Scientist: Which surface does the binder cover? The target is a DUF2835 family protein from Catenovulum, or possibly one domain of it.

Target sequence: MSYYQIYFFSLDVSYQECSVFYTGQLPNVLLISECGKRIQVPTSNLRRFINSSGLKGRFRMLVDSNNKIMSFEQTS

Starting 75-residue minibinder: SLEEAFEIMEEITEESDDLKEVKAKLEKWARVLRKEGDKELLKSMLIALKISIKQMGNKSYEKLFAEFEEEVKKQ

The two are predicted to dock like this:
């Protein structure tokens, strides 16, 4: 039995737009994976990758069979 | 509610050739958010939806959303 699904996201969010991840009113953001799946991702998973250039790169998310996010890491 | 707004966002991001239908969903979405009564919430949600739409890579959606943003600013 496989216990993980793997999703990739390509993100290119300007530094100014990253303000949305800190408002407290948006605990999740709707992201679209490279395969086209729409996924609500907690904003807490995204904040640690924000720098002066914004949120840019490719990310891998592992999700278990109960749709629990097991990891969210930058791959490039 | 905010939950309702997220449900409509998912519907909007289901790629569709019927741009009149997409526009109607955007209008419903904005009405739901205005009922929450928080001007900063609508502003934040517009940014959040823009992020999703940019990920779709669909230029028609990008144009439609840009026009919609301008309409919302006039209200």
């Amino acid at each position: 039995m496989s216990y993980y699904q793997i999703y990739f996201f390509s993100l290119d969010v300007s530094y100014q737009e990253c303000s949305v991840f800190y408002t407290g009113q948006l605990p999740n953001v709707l992201l679209i994976s490279e395969c086209g799946k729409r996924i609500q991702v907690p904003t807490s998973n995204l904040r640690r990758f924000i720098n002066s250039s914004g949120l840019k790169g490719r990310f891998r998310m592992l999700v278990d069979s109960n749709n629990k996010i097991m990891s969210f890491e930058q791959t490039s | 509610s905010l939950e309702e707004a997220f449900e409509i966002m998912e519907e909007i991001t289901e790629e569709s050739d019927d741009l009149k239908e997409v526009k109607a969903k955007l209008e419903k979405w904005a009405r739901v958010l205005r009922k929450e009564g928080d001007k900063e919430l609508l502003k934040s949600m517009l940014i959040a939806l823009k992020i999703s739409i940019k990920q779709m890579g669909n230029k028609s959606y990008e144009k439609l959303f840009a026009e919609f943003e301008e309409e919302v600013k006039k209200q």

Colleague: It covers a patch of strands, including the target's L30 and I32, along with a neighbouring helix and loop, mainly using its own first and third helices. All structures and binding outcomes here are computed predictions, and none comes from an assay.

Scientist: What happens in the trial of E10D, in the binder's first helix?

Colleague: Predicted affinity decreases. Glutamate lies against the target's L30 and hydrogen-bonds to Q40 and, through a backbone contact, R38. Aspartate trades these for a salt bridge to R38. The charge is the same, so reach probably matters.

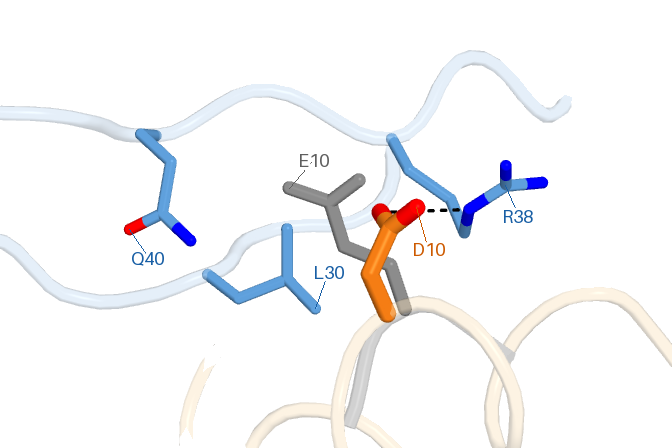
E10D near the target's L30, R38 and Q40, with the old side chain gray, the new one orange and target residues blue. Here and below, any dashes link polar atoms that lie close in one sampled model; the text follows the consensus of the predictions, so the two can differ.

Scientist: And L41N, in the third helix?

Colleague: Predicted affinity is lower. Leucine rests against the target's Q25, whereas asparagine hydrogen-bonds to it. The binder's Q55 gains contact with target L11, but its M45 loses target L26. The new bond apparently cannot replace the nonpolar packing.

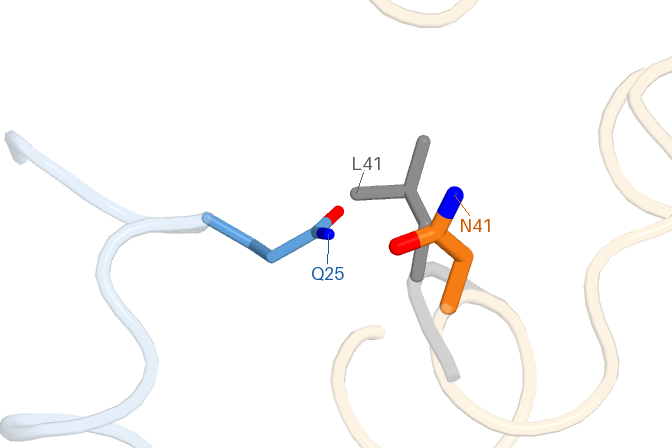
L41N beside the target's Q25.

Scientist: What about E40F, L41F and S52Q together?

Colleague: Predicted affinity drops sharply, and the binder cannot be placed reliably. In the parent sequence, our best so far, E40 grazes the target's Q25, L41 leans on it, and S52 hydrogen-bonds to the backbone of target L30. Larger side chains may crowd the interface, but no single change can be blamed.

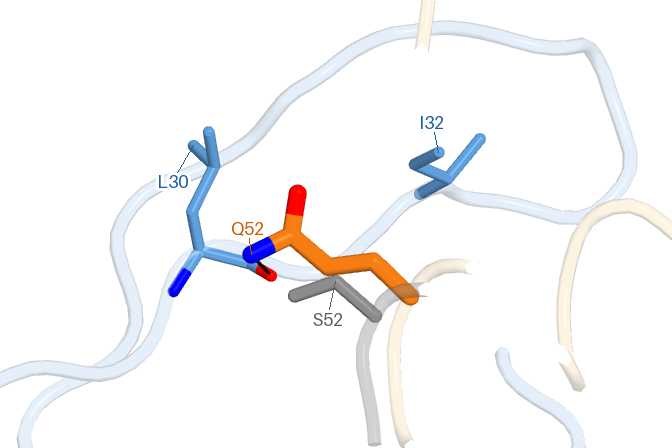
S52Q with the target's L30 and I32.

Scientist: How does I47V fare?

Colleague: It gives lower predicted affinity. Both side chains sit against E17 and V20 on the target's helix, so the contacts don't explain it. Valine, one carbon smaller, may fill the space less well.

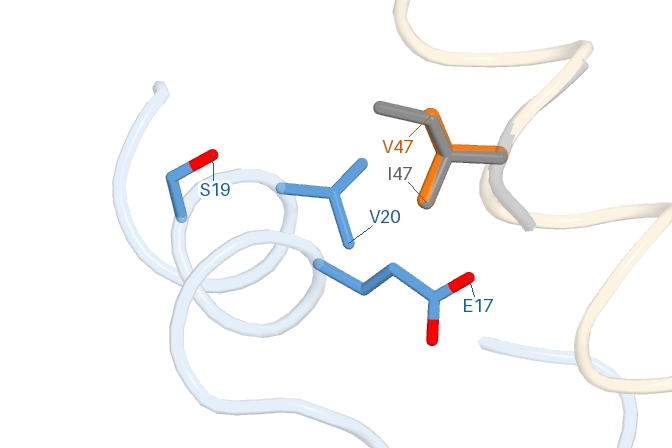
I47V with the target's E17, S19 and V20.

Scientist: What does F6L do in the first helix?

Colleague: Predicted affinity stays about the same, and the change is not kept. The ring touches the target's L26, N28 and Q40, while leucine holds no lasting contact. The binder's Q55 gains a hydrogen bond to the backbone of target S10, which might compensate.

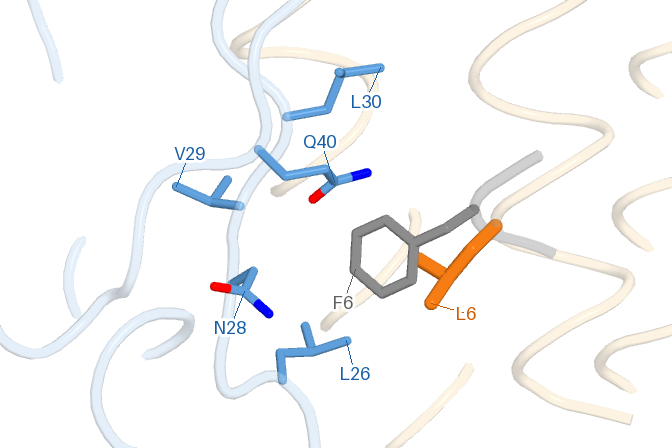
F6L with the target's L26, N28, V29, L30 and Q40.

Scientist: Suppose we combine E10I, E40D and Q55R?

Colleague: Predicted affinity is much lower, with no dependable binding arrangement. Isoleucine lacks E10's side-chain hydrogen bonding, and arginine brings bulk and charge where Q55 fits against the target's L31 and I32 and bonds to the I32 backbone. E40 only brushes target Q25, but this trial cannot separate the changes.

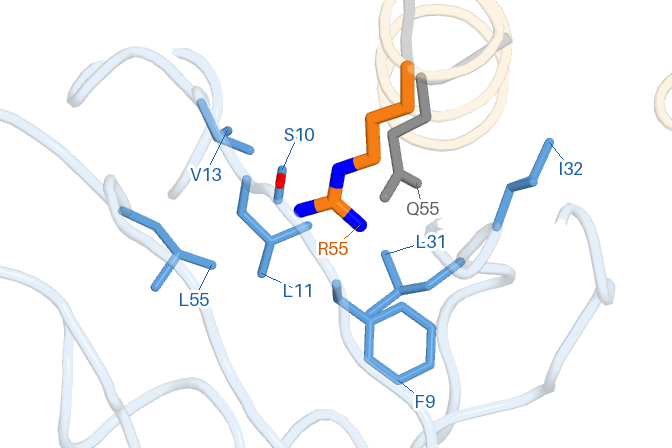
Q55R laid onto the earlier design's pose, with the target's F9, S10, L11, V13, L31, I32 and L55.

Scientist: And E10T with E14S and I51P?

Colleague: There is a large decrease in predicted affinity, and the complex becomes uncertain. Both glutamates beside the target's R38 go, including E14's salt bridge. I51, which meets target V13 and F21, becomes a proline that could disrupt the third helix. Any of these might contribute.

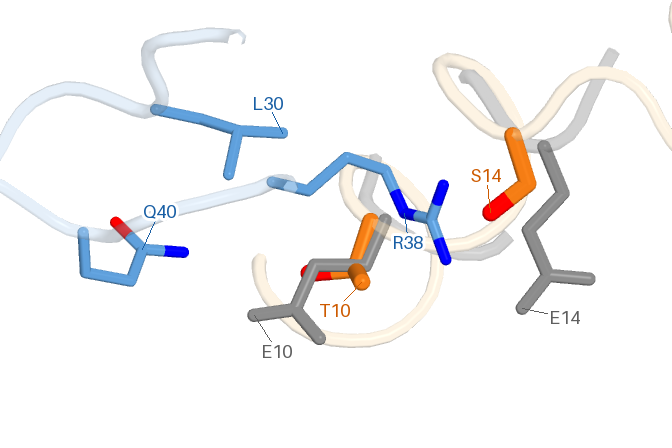
E10T and E14S laid onto the earlier design's pose, with the target's L30, R38 and Q40.

Scientist: What comes of M56L, further along the third helix?

Colleague: Predicted affinity hardly moves, so methionine stays. It only skims the target's I32, and leucine sits more closely against it. Either sizeable nonpolar side chain seems acceptable.

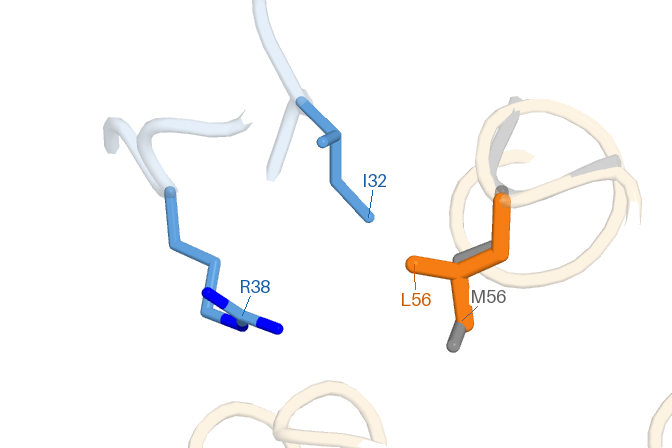
M56L with the target's I32 and R38.

Scientist: How about S44N, in the same helix?

Colleague: Predicted affinity increases. Serine scarcely reaches the target's V20, T23 and L26. Asparagine settles against V20 and T23 and hydrogen-bonds to Q25, so its extra length and amide appear to suit this partly polar spot. N44 joins the parent sequence.

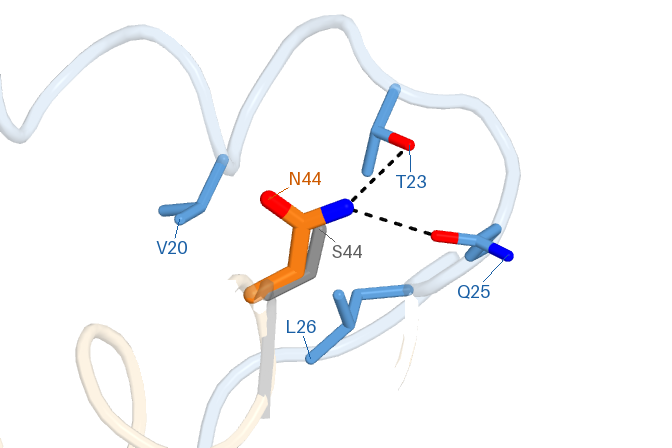
S44N with the target's V20, T23, Q25 and L26.

Scientist: On that background, what does L41A do?

Colleague: It lowers predicted affinity. Alanine hardly reaches the target's Q25, and contact with target L26 shifts from the binder's M45 to its A48. As with asparagine here, losing leucine's nonpolar bulk seems to unsettle the fit against this loop.

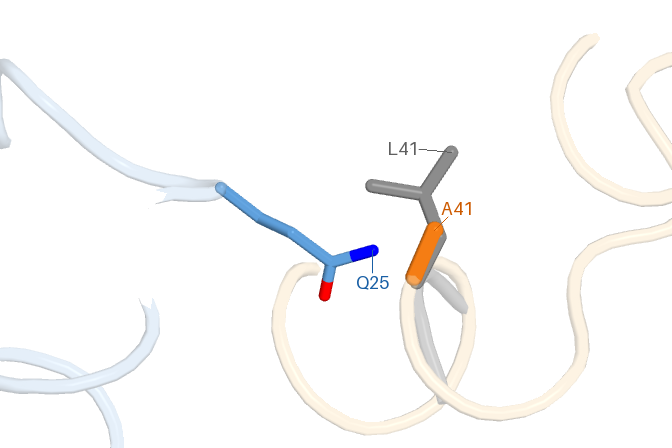
L41A beside the target's Q25.

Scientist: And Q55Y on its own?

Colleague: Predicted affinity falls steeply. Tyrosine keeps the target's L11 and I32 but loses L31, and bonds to the backbone of D12 instead of I32. The binder's A48 gains target L26, but its E10 loses target L30, and its D38 and N44 lose their bonds to target Q25. Such distant effects suggest that the ring shifts the whole binder.

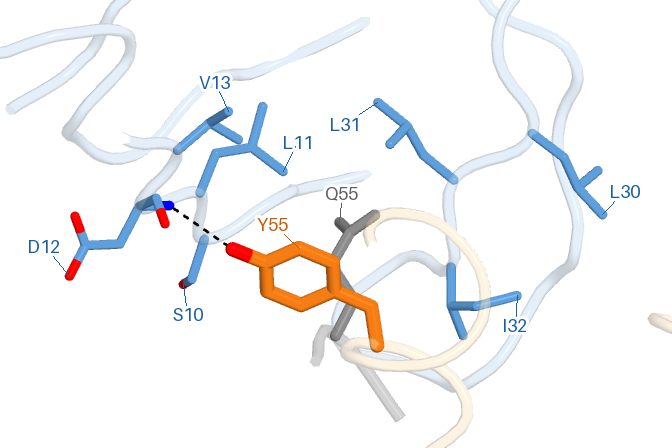
Q55Y with the target's S10, L11, D12, V13, L30, L31 and I32.

Scientist: What follows from K50E, also in the third helix?

Colleague: Predicted affinity is far lower, and no trustworthy placement emerges. Lysine forms a salt bridge with the target's E17. Glutamate would remove it and put like charges together, a plausible cause.

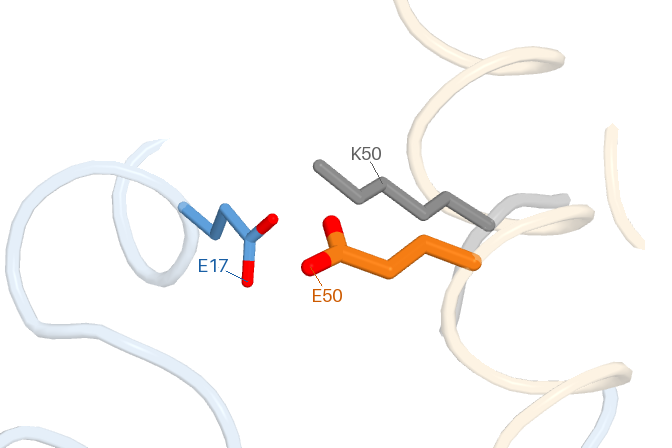
K50E laid onto the earlier design's pose, with the target's E17.

Scientist: What about E14Q, in the loop after the first helix?

Colleague: Here predicted affinity decreases. Glutamate lies along the target's R38 and forms a salt bridge with it, while neutral glutamine makes only glancing contact. The binder's N44 also loses its packing with target T23. Since the side chains are similar in size, charge is the likely difference.

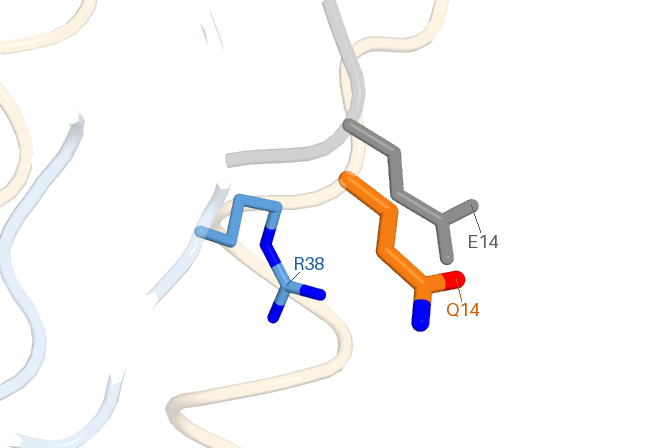
E14Q beside the target's R38.

Scientist: How does the S52A trial turn out?

Colleague: Predicted affinity is higher. Serine's hydrogen bond to the backbone of target L30 goes, and alanine nestles against target I32. The binder's F6 gains target Q40, while its T13 loses L30. Burying a hydroxyl costs its bonds to water, so a methyl may suit this nonpolar stretch better. A52 is carried forward.

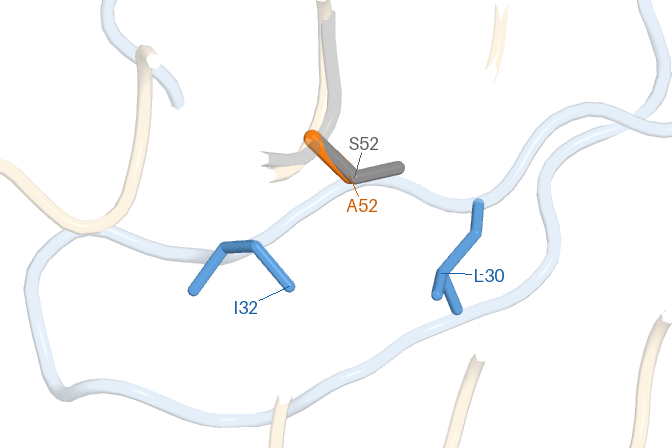
S52A with the target's L30 and I32.

Scientist: And M45L, in the third helix?

Colleague: Predicted affinity is essentially unchanged, and the parent sequence stands. Leucine covers the target's L26 as methionine does, though the binder's M9 loses target L30. Both seem to supply enough nonpolar surface.

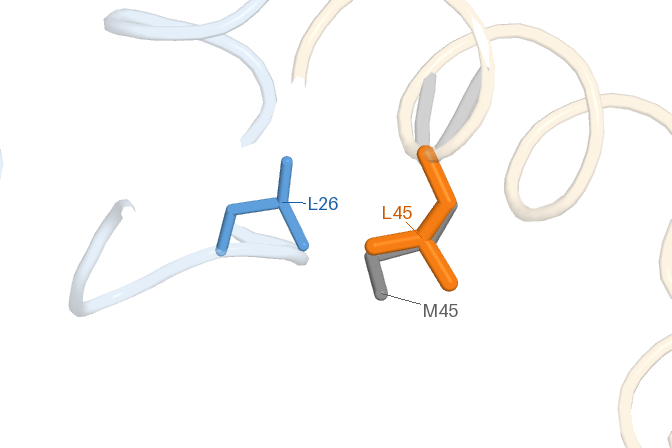
M45L beside the target's L26.

Scientist: What does A48S do, one turn along?

Colleague: It leaves predicted affinity about level and is not adopted. Alanine lightly touches the target's V20, L26 and V29. Serine adds a faint contact with L30 but no hydrogen bond to the target, and the binder's F6 loses target L26. Either small residue appears to fit.

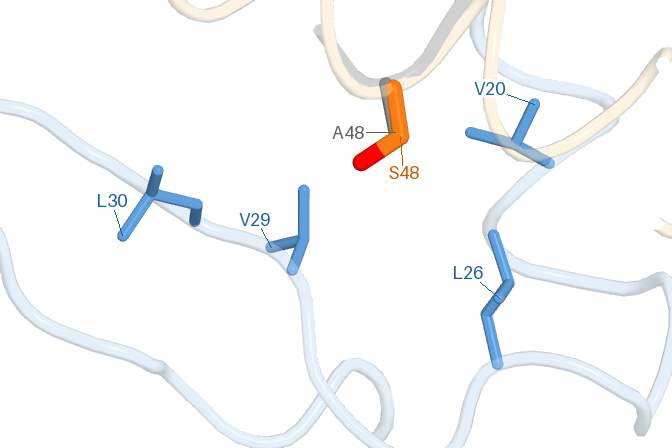
A48S with the target's V20, L26, V29 and L30.

Scientist: What about M56A?

Colleague: Predicted affinity goes down. Alanine, like methionine, only grazes the target's I32. However, the binder's K54 loses its bond to the backbone of target D12, and its Q55 no longer rests against I32. Since leucine is tolerated, bulk here may help position those neighbours.

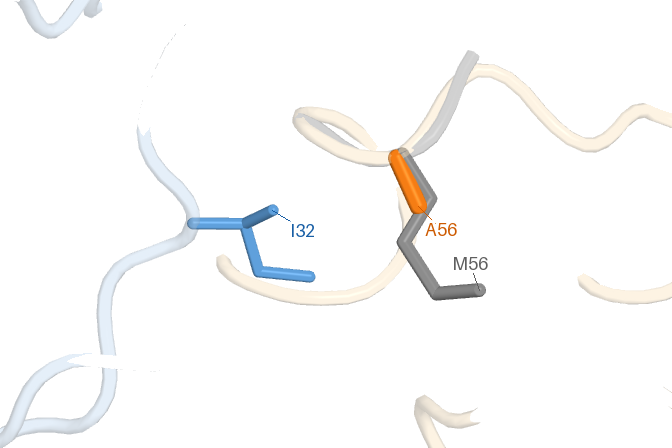
M56A beside the target's I32.

Scientist: And E15P, K28R and K39R together?

Colleague: Predicted affinity increases, and all are kept. None of the old side chains steadily contacts the target, nor do the new arginines in the second and third helices. P15 brushes the target's R38, and the binder's E10 regains its backbone hydrogen bond with R38. Proline might stiffen the loop, but the contacts explain little, and no single change earns the credit.

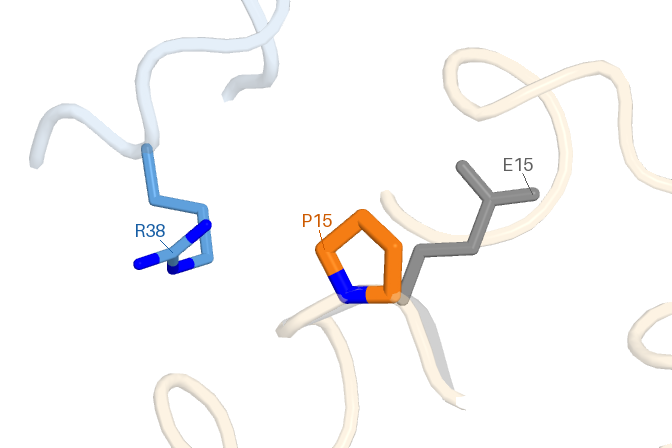
E15P beside the target's R38.

Scientist: Which design is best overall?

Colleague: The one carrying E15P, K28R, K39R, S44N and S52A. Its predicted affinity is much higher than the starting design's, and its interface is modelled with confidence.

Final sequence: SLEEAFEIMEEITEPSDDLKEVKAKLERWARVLRKEGDRELLKNMLIALKIAIKQMGNKSYEKLFAEFEEEVKKQ

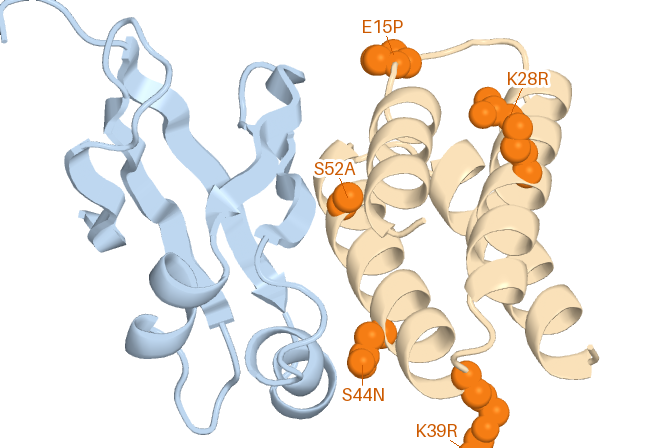
The whole final complex, with the target pale blue, the binder pale orange and side chains that differ from the start as orange spheres.

Scientist: So what does this target want from a binder?

Colleague: The predictions favor matched charges: binder K50, accompanied by K54, facing the target's E17, and binder E14 facing its R38. Nearby, position 10 does better with glutamate's reach than with aspartate.

Against the target's helix and loop, they favor isoleucine at binder position 47, leucine at 41, asparagine at 44, and methionine or leucine at 45. Along the strands, they favor alanine at 52, glutamine at 55 to bond with the target's I32 backbone, and methionine or leucine at 56. Binder positions 6 and 48 tolerate the conservative changes tried, and P15, R28 and R39 are supported only as a group.

They argue against reversing the charge at 50, neutralizing 14, placing tyrosine at 55, or shrinking 41, 47 or 56. A hydrogen bond is not automatically a gain here: it seems to help only when the side chain also fits its surroundings.